Nanobody recognition of a Toprim domain-containing protein

A lone tryptophan, the only one in its chain, sits in a helix near the C-terminus of the target, a Toprim domain-containing protein from Pseudomonadota. With neighbouring aliphatic side chains and prolines, it offers a hydrophobic surface to the binder, a nanobody of 113 residues.

The target sequence is: MCHLLKNDKLVQANIGGRKRGCFHIIGDLSDKILICEGFATGASLHEDSGQRVVIAFDAGNLLPVAKNIRDLSPESEIIICGDNDLSGVGQTKAREAALSIGGKILIPPIPGQDWNDVLKGENHNA

The starting binder is: DVQLVESGGGLVQPGGSLRLSCAASESSGGDLQTAWYRQGPGEQRELVAVIYFPTKIDYADSVKGRFTISRDNAKNMVYLLMSNLRPEDTAVYYCNRNPFGPWGQGTQVTVSS

Co-folded model of the target and the binder:
């Protein structure tokens, strides 16, 4: 189940198939809103920062989700937390989303990481 | 949108210390991540230290116990205190909030007897 924005109001979509712009929210309203791709990453971001986190489910959905969240929260600081995947797609999609809404971007400093890897502290070849 | 400027490099003897500074042009995003990277002659740029949002810190294995990253939000500064410097620490040091650039001019650190 995911959320959509209809007429500037948050609604739940409770029938099958995720749509472009559909998202999931973790946490209460906060000073910053973090947007990321995956659930595990989002749970780690919320646990670590205490901020509201929005899950976009994949990189291609970051842009439409970011626009929906900006419409819902016009004045909030919105930060797109993208993956540092080896193809560069995660960083590119996160940058596009952030630019479109006047938001900020955070990307893990080591290639191959996502934010779950960073925040659990163990990864692999840190 | 924020410009980061590196400074504090110089020539120092092995075993010496230096403190590098990373100055932001404005306070926006100062609580977000900042990382120090270095690039030695003929080498690829490598991560040295990072302070993440909100507060987690990591170091490259080669500098653990010798380098300390810190942040002063009142001054919009991030520092890298380098102690017990070795010739292999010779490099141009850069700070950035994201790993893909753009990169500043950097600050040269040369450790030589």
């Amino acid at each position: 189940m995911c959320h959509l924005l209809k007429n500037d109001k948050l609604v739940q979509a409770n029938i099958g198939g995720r749509k472009r712009g559909c998202f999931h929210i973790i946490g209460d309203l906060s000073d910053k809103i973090l947007i990321c791709e995956g659930f595990a990453t989002g749970a780690s971001l919320h646990e670590d920062s205490g901020q509201r986190v929005v899950i976009a489910f994949d990189a291609g959905n970051l842009l439409p989700v970011a626009k929906n969240i900006r419409d819902l929260s016009p004045e909030s600081e919105i930060i797109i937390c993208g993956d540092n995947d080896l193809s560069g797609v995660g960083q590119t999609k996160a940058r596009e989303a952030a630019l479109s809404i006047g938001g900020k971007i955070l990307i893990p400093p080591i290639p191959g990481q996502d934010w779950n890897d960073v925040l659990k502290g163990e990864n692999h070849n840190a | 949108d924020v410009q980061l400027v590196e400074s504090g490099g110089g020539l120092v003897q092995p075993g010496g210390s230096l403190r590098l500074s990373c100055a932001a042009s404005e306070s926006s995003g100062g609580d977000l991540q900042t990382a120090w990277y270095r690039q030695g002659p003929g080498e690829q740029r490598e991560l040295v230290a990072v302070i993440y949002f909100p507060t987690k810190i990591d170091y490259a294995d080669s500098v653990k116990g010798r380098f300390t990253i810190s942040r002063d939000n009142a001054k919009n500064m991030v520092y890298l205190l380098m102690s017990n410097l070795r010739p292999e620490d010779t490099a141009v040091y850069y700070c950035n909030r994201n790993p893909f650039g753009p990169w500043g001019q950097g600050t040269q650190v040369t450790v030589s007897s």

Residues are numbered sequentially along each chain, not by an antibody scheme. All structures and outcomes here are computed views of the interface, not laboratory measurements.

The target's tryptophan is Trp115, with Val118 and Leu119 nearby. The site also takes in a strand from Lys104 to Leu106, the loop that follows it, and a helix bearing Asp48 and Ser49. The binder's CDR1 and CDR3 loops meet the strand and loop, while CDR2 reaches the helices. Each mutant is made from the best design so far, the running best, and compared with it.

K56W replaces a CDR2 lysine that only grazes the target's Val118. Following this change, the binder is predicted to bind much more weakly. No reliable binding mode emerges. An indole may be too bulky here, although the lysine's slight contact does not explain so large a loss.

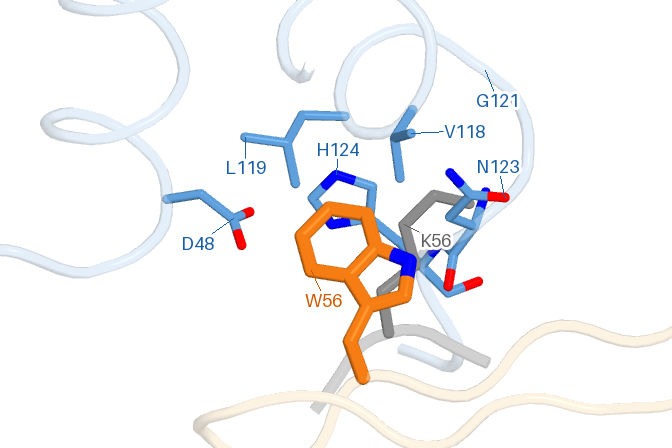
K56W is shown with target Asp48, Val118 and Leu119, the old side chain in gray, the new one in orange and target residues in blue. In every panel, a dashed line is a polar contact in that particular model; the description keeps to bonds found in a majority of the models.

F53L/P54L alters adjacent CDR2 residues: Phe53 rests against the target's Lys32 and Ser49, and Pro54 against Ser49. The pair, compared with the running best, is predicted to reduce affinity sharply. The binder's placement becomes uncertain, perhaps through loss of the aromatic surface, a change in loop shape, or both.

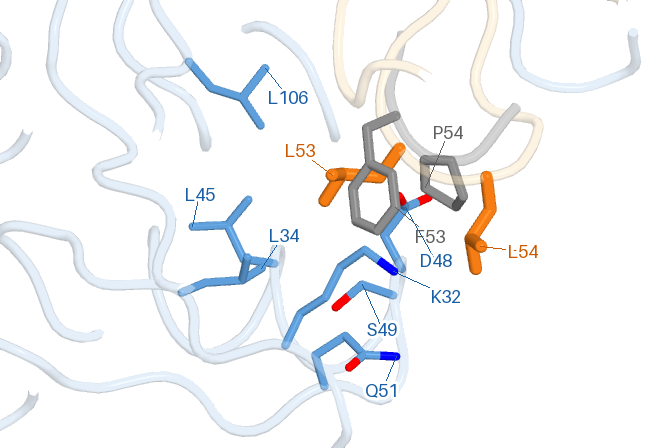
F53L/P54L is shown with target Lys32, Asp48 and Ser49.

K56V puts a short, branched side chain in place of the lysine that brushes target Val118. It leaves the predicted hold on the target far looser, with no dependable pose. Since valine and tryptophan both fare badly, bulk alone is an unlikely cause; the lysine's charge or flexibility may matter.

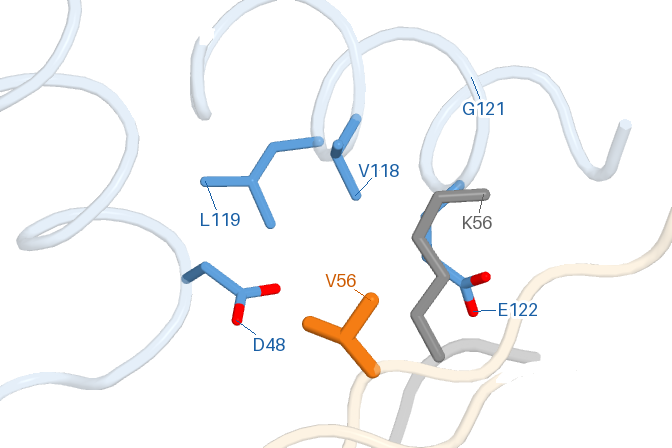
K56V appears beside target Asp48, Val118 and Leu119.

F100Q exchanges the CDR3 phenylalanine that lies against the target's Asn84, Gln91 and Ile107. Under this change, computed affinity goes down steeply. The complex is too uncertain to assign new contacts, but glutamine apparently cannot replace what the ring supplies in this setting.

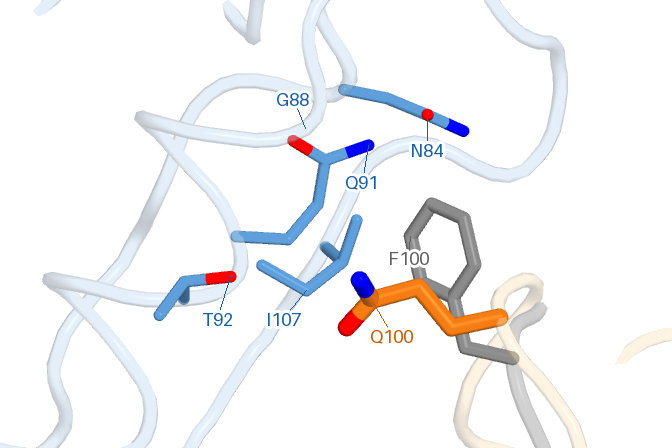
F100Q is drawn with target Asn84, Gln91 and Ile107.

P99A/F100K changes the same phenylalanine together with Pro99, which contacts target Ile107 and Pro109. Following these changes, the binder is expected to bind much more weakly. It has no well-defined position. Alanine may relax the CDR3 turn, and lysine may fit poorly, but the effects cannot be separated.

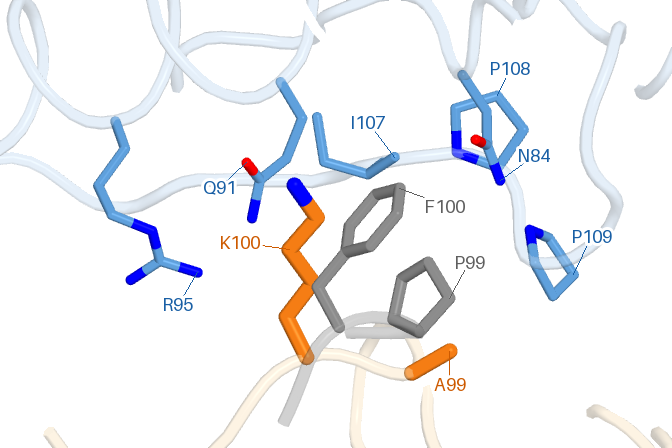
P99A/F100K is laid onto the earlier design's pose, beside target Gln91, Ile107 and Pro109.

L32Q/P54N introduces amides at the binder's Leu32, a CDR1 residue nestled against target Ile79, Lys104 and Leu106, and at Pro54, beside target Ser49. Compared with the running best, it is predicted to reduce affinity greatly. No trustworthy complex results. A polar group among aliphatic side chains is one plausible cost, though the proline's replacement may contribute.

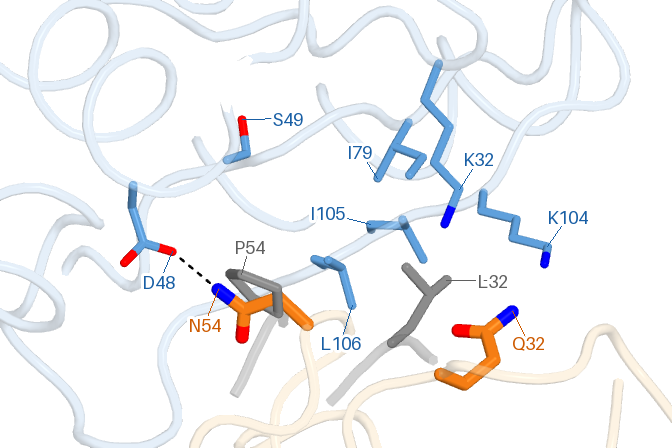
L32Q/P54N is shown with target Ser49, Ile79, Lys104 and Leu106.

L32D changes that leucine alone, at its contact with target Ile79, Lys104 and Leu106. It leaves the modelled hold far looser, and the pose is unresolved. Stripping water from a carboxylate against a nonpolar patch is probably too costly, even with target lysines nearby. The starting binder remains the running best.

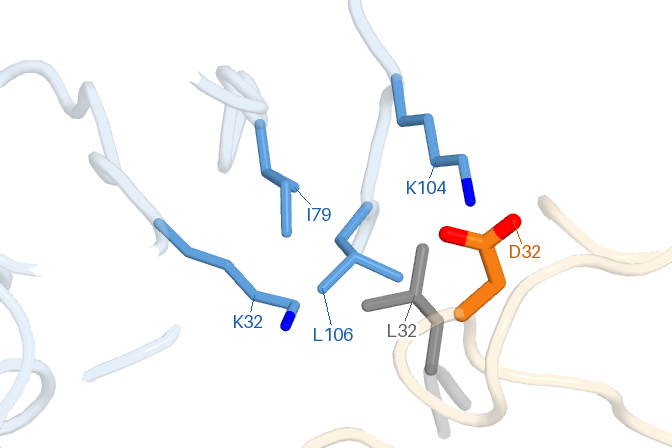
L32D appears among target Lys32, Ile79, Lys104 and Leu106.

P54K/F100N replaces the proline on target Ser49 and the phenylalanine on target Asn84, Gln91 and Ile107. Under these changes, predicted affinity goes up greatly, and the mutant becomes the running best. Lys54 lies against target Asp48 and Ser49, and its backbone hydrogen-bonds to both the backbone and the side chain of Asp48. Asn100 hydrogen-bonds to target Gln91.

The whole pose also shifts. The binder's Tyr52 reaches target Leu119, Phe53 trades target Lys32 for Leu34, and Leu32 leaves target Lys104. The target's Lys32 loses a salt bridge with binder Asp31 and gains a hydrogen bond to the backbone of binder Gly30. Proline has no backbone NH, so replacing it may let CDR2 engage Asp48, but neither change is tested alone and the credit belongs to the pair.

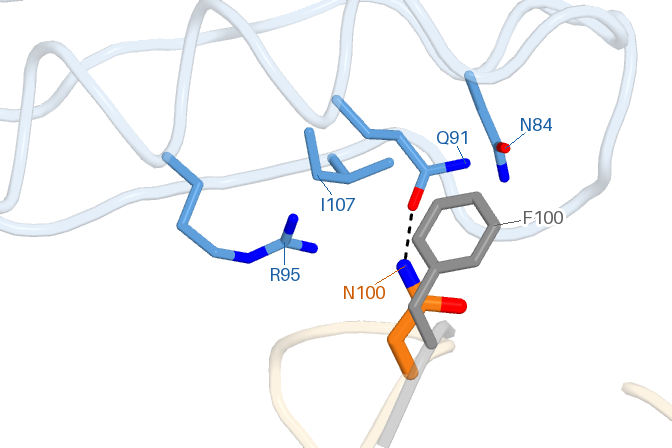
F100N is drawn with target Asn84, Gln91, Arg95 and Ile107.

L32F/Y52R changes Leu32, now against target Lys32 and Ile79, and the CDR2 tyrosine that covers target Pro109, Trp115, Val118 and Leu119. Following these changes, the binder is predicted to bind much more weakly. Phe32 adds target Leu34 and Leu106, but Arg52 keeps only Val118. Despite some gains elsewhere, binder Gln33 and Val50 lose their packing against Trp115 and Pro109, respectively. Uncovering the tryptophan patch is a likely cause, though Phe32 may share the blame.

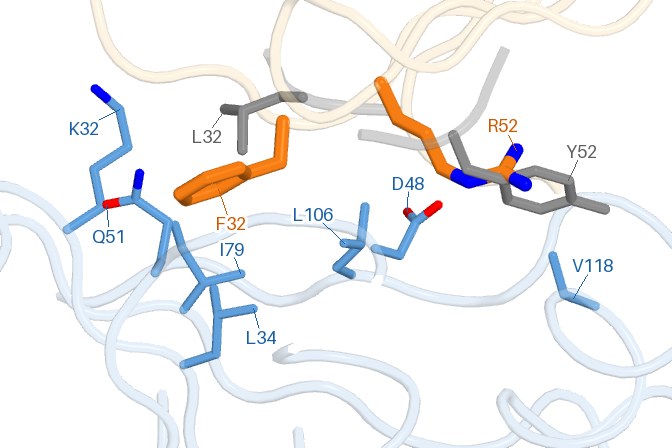
L32F/Y52R is shown with target Leu34, Ile79, Leu106 and Val118.

Q33V shortens a CDR1 glutamine that lies along target Leu106 and Trp115 and hydrogen-bonds to the backbone of Ile107. It leaves the predicted hold far looser than that of the running best. Val33 retains only Trp115, and binder Tyr52 slips off Pro109 and Trp115, although the Asp31 salt bridge returns. Valine's side chain cannot hydrogen-bond, so the binder probably loses an anchor that also positions its neighbours.

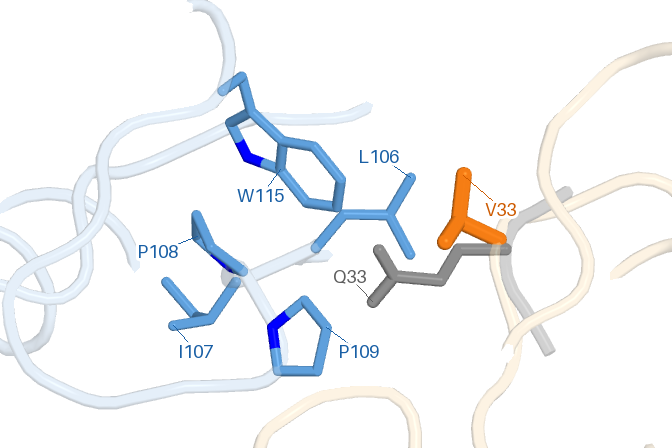
Q33V appears beside target Leu106, Ile107 and Trp115.

L32M/K54H replaces the leucine touching target Lys32 and Ile79 and the lysine engaging Asp48 and Ser49. Compared with the running best, it is predicted to reduce affinity severely. No settled pose is available to explain why. Methionine is still hydrophobic and histidine still has a backbone NH, which suggests that shape or charge also counts at one or both positions.

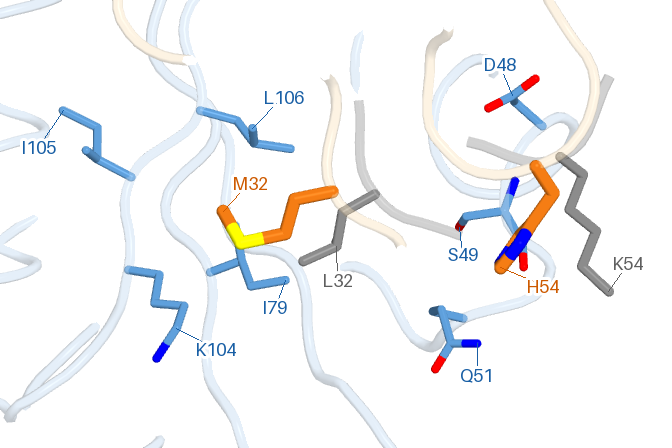
L32M/K54H is drawn with target Asp48, Ser49 and Ile79.

F53V trims a phenylalanine now surrounded by target Leu34, Leu45, Asp48, Ser49, Leu106 and Trp115, with its backbone bonded to Asp48. Under this change, modelled affinity goes down sharply. The binder cannot be placed with assurance. Valine is presumably too short to fill the hollow that the ring occupies.

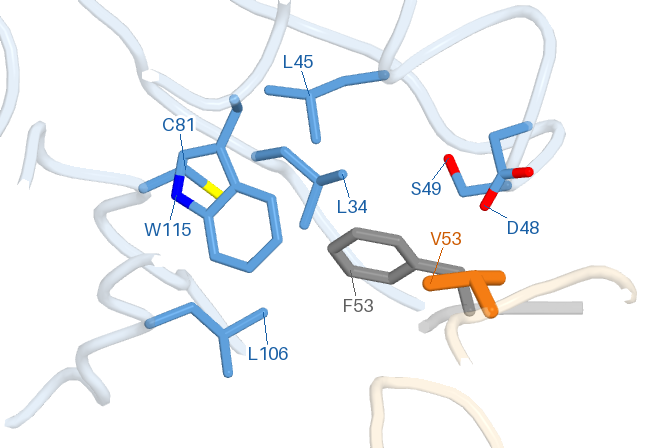
F53V is shown among target Leu34, Leu45, Leu106 and Trp115.

R97Q removes the charge of a CDR3 arginine that skims target Leu106 and Ile107. Following this change, the binder is predicted to bind more strongly, and the mutant becomes the running best. Gln97 touches the same residues just as lightly, so contacts do not explain the gain. A smaller, neutral group may be easier to accommodate beside a nonpolar surface.

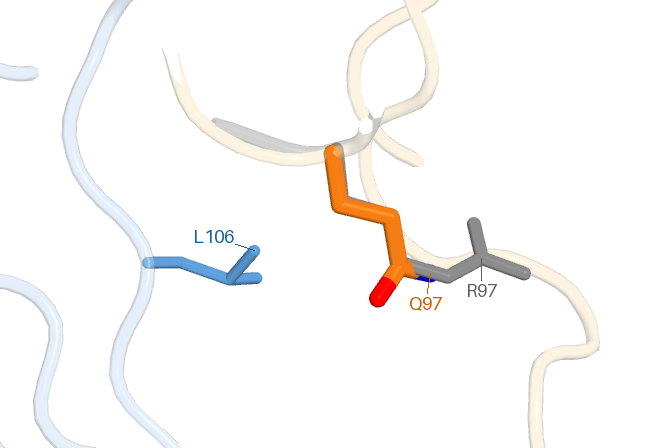
R97Q appears beside target Leu106.

T55N/P99V changes a CDR2 threonine, whose backbone and side chain both hydrogen-bond to target Asp48, and the proline lying on target Ile107 and Pro109. It leaves the computed hold much looser, with no credible arrangement of the partners. Either the hydroxyl's geometry or the proline's rigid fit could be the important loss.

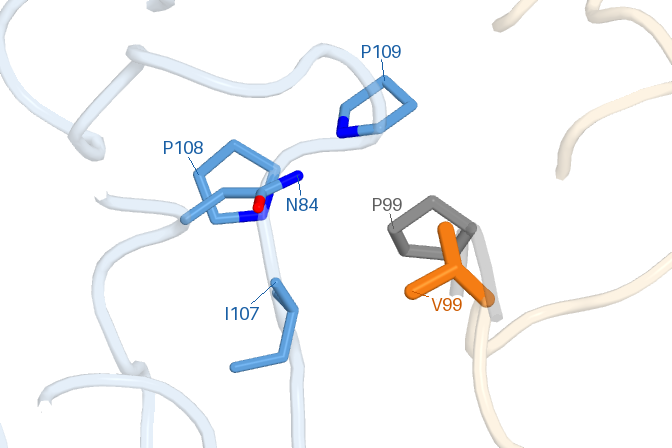
P99V is drawn with target Ile107, Pro108 and Pro109.

S28A/G29L lies in CDR1, where Ser28 makes only glancing contact with target Lys32, Glu77 and Lys104, and Gly29 has no persistent partner. Under these changes, predicted affinity goes up, and both are carried forward. Ala28 merely brushes Lys104, Leu29 finds no lasting contact, and binder Gly30 loses its hydrogen bond to Lys32. The contacts do not account for the improvement; a less flexible loop is one possibility.

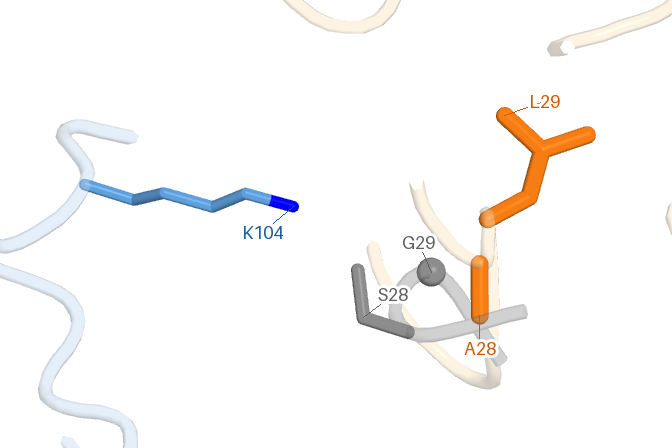
S28A/G29L is shown with target Lys104.

D58S/N98G replaces a CDR2 aspartate at the fringe of target Val118 and a CDR3 asparagine that rests on target Leu106 and hydrogen-bonds to the backbones of Ile105 and Ile107. Following these changes, the binder is expected to bind far more weakly. Its orientation is uncertain. Losing the amide's grip on the strand seems the likelier cause, but it is not isolated.

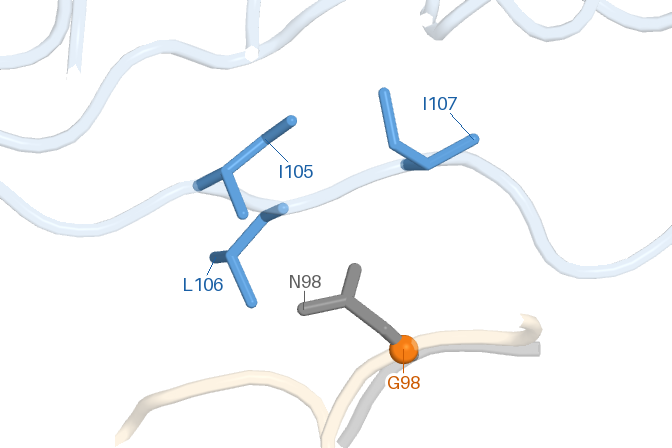
N98G appears beside target Ile105, Leu106 and Ile107.

Y52E substitutes an acid for the tyrosine spanning target Pro109, Trp115, Val118 and Leu119. Compared with the running best, it is predicted to reduce affinity greatly, and no clear binding mode remains. Like arginine, glutamate brings a charge to a surface that probably prefers a broad, neutral ring.

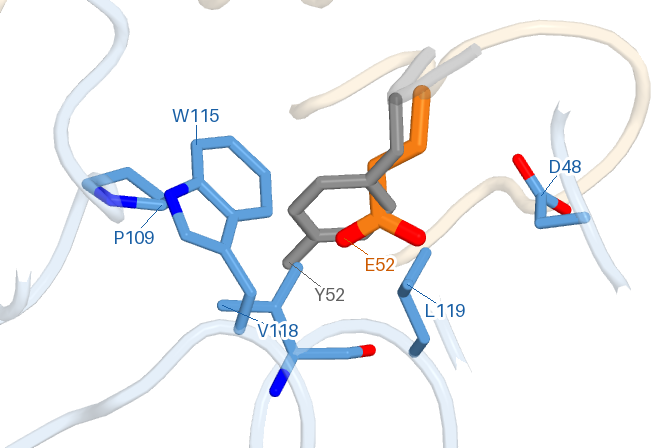
Y52E is drawn with target Pro109, Trp115, Val118 and Leu119.

I57L moves the branch point of a CDR2 side chain that scarcely reaches target His124. It leaves the predicted hold about as it was, and the change is not kept. Leu57 settles against His124 and binder Lys56 against target Asp48, but this extra packing seems to be worth little.

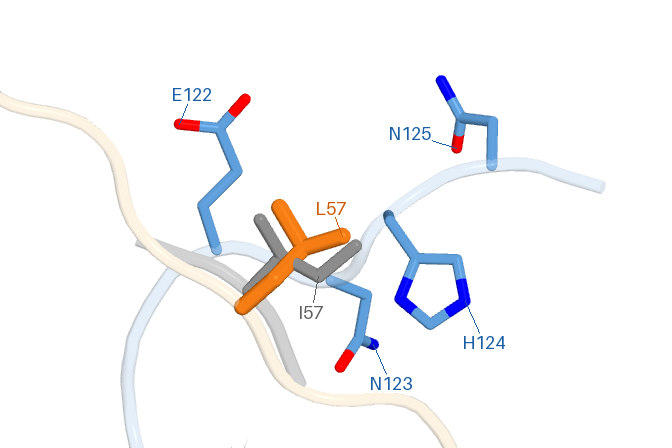
I57L is shown with target Glu122, Asn123 and His124.

Y52H/P99R changes the tyrosine on the target's Trp115 patch and the proline on its Ile107 and Pro109. Under these changes, computed affinity goes down steeply, and the complex is poorly defined. Both put more polar groups where the binder meets Pro109, and either could disrupt that packing.

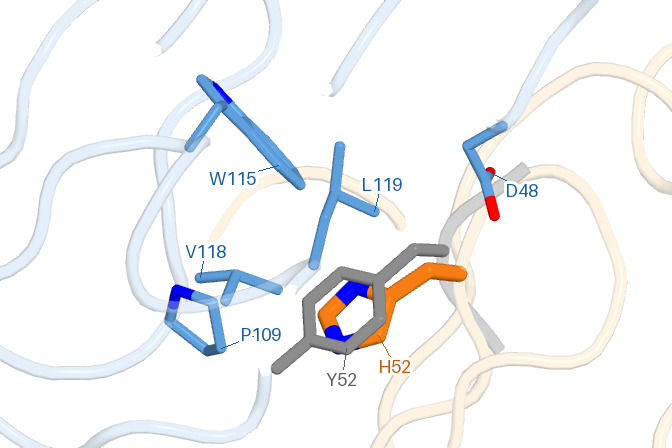
Y52H appears with target Pro109, Trp115, Val118 and Leu119.

The best design overall carries S28A/G29L/P54K/R97Q/F100N. It is predicted to bind far more strongly than the starting binder, and its interface is modelled with confidence.

Its sequence is: DVQLVESGGGLVQPGGSLRLSCAASESALGDLQTAWYRQGPGEQRELVAVIYFKTKIDYADSVKGRFTISRDNAKNMVYLLMSNLRPEDTAVYYCNQNPNGPWGQGTQVTVSS

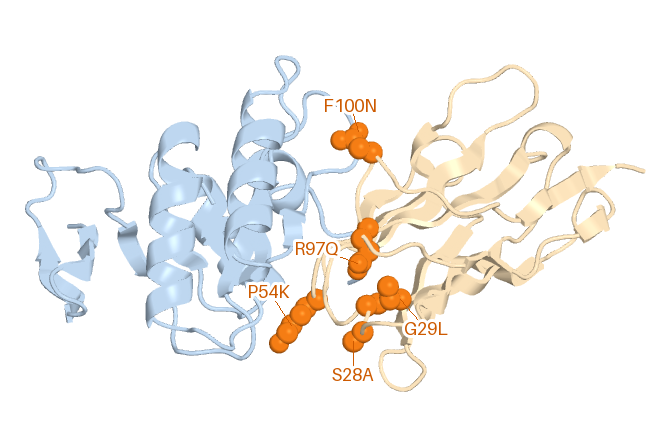
The whole final complex has the target in pale blue and the binder in pale orange, with side chains that differ from the start as orange spheres.

Against this target, the predictions favor a hydrophobic centre held in place by hydrogen bonds. The binder's Tyr52 and Phe53 supply large aromatic rings around target Trp115 and Leu119, and Leu32 supplies an aliphatic contact with target Ile79 and Leu106. The binder's Pro99 meets target Pro109, as do Leu47 and Val50, which are untested.

Around that centre, the favored design uses the amides of Gln33 and Asn98 to reach the target's backbone at Ile107 and, for Asn98, Ile105. The CDR2 backbone from Phe53 to Lys56, aided by the Thr55 hydroxyl, gathers around target Asp48. Lys54 and Asn100 are favored as a pair, with the latter bonded to target Gln91. At the rim, the predictions prefer neutral Gln97 and the combination of Ala28 with Leu29, though neither gain comes with new contacts.

The changes to avoid, on these predictions, are an acid at binder position 32, a charge at 52, a small aliphatic side chain at 53, a hydrophobic replacement for Lys56, and loss of the Gln33 amide. Thr55, Asn98 and Pro99 also seem best kept, although the evidence for them comes only from paired changes.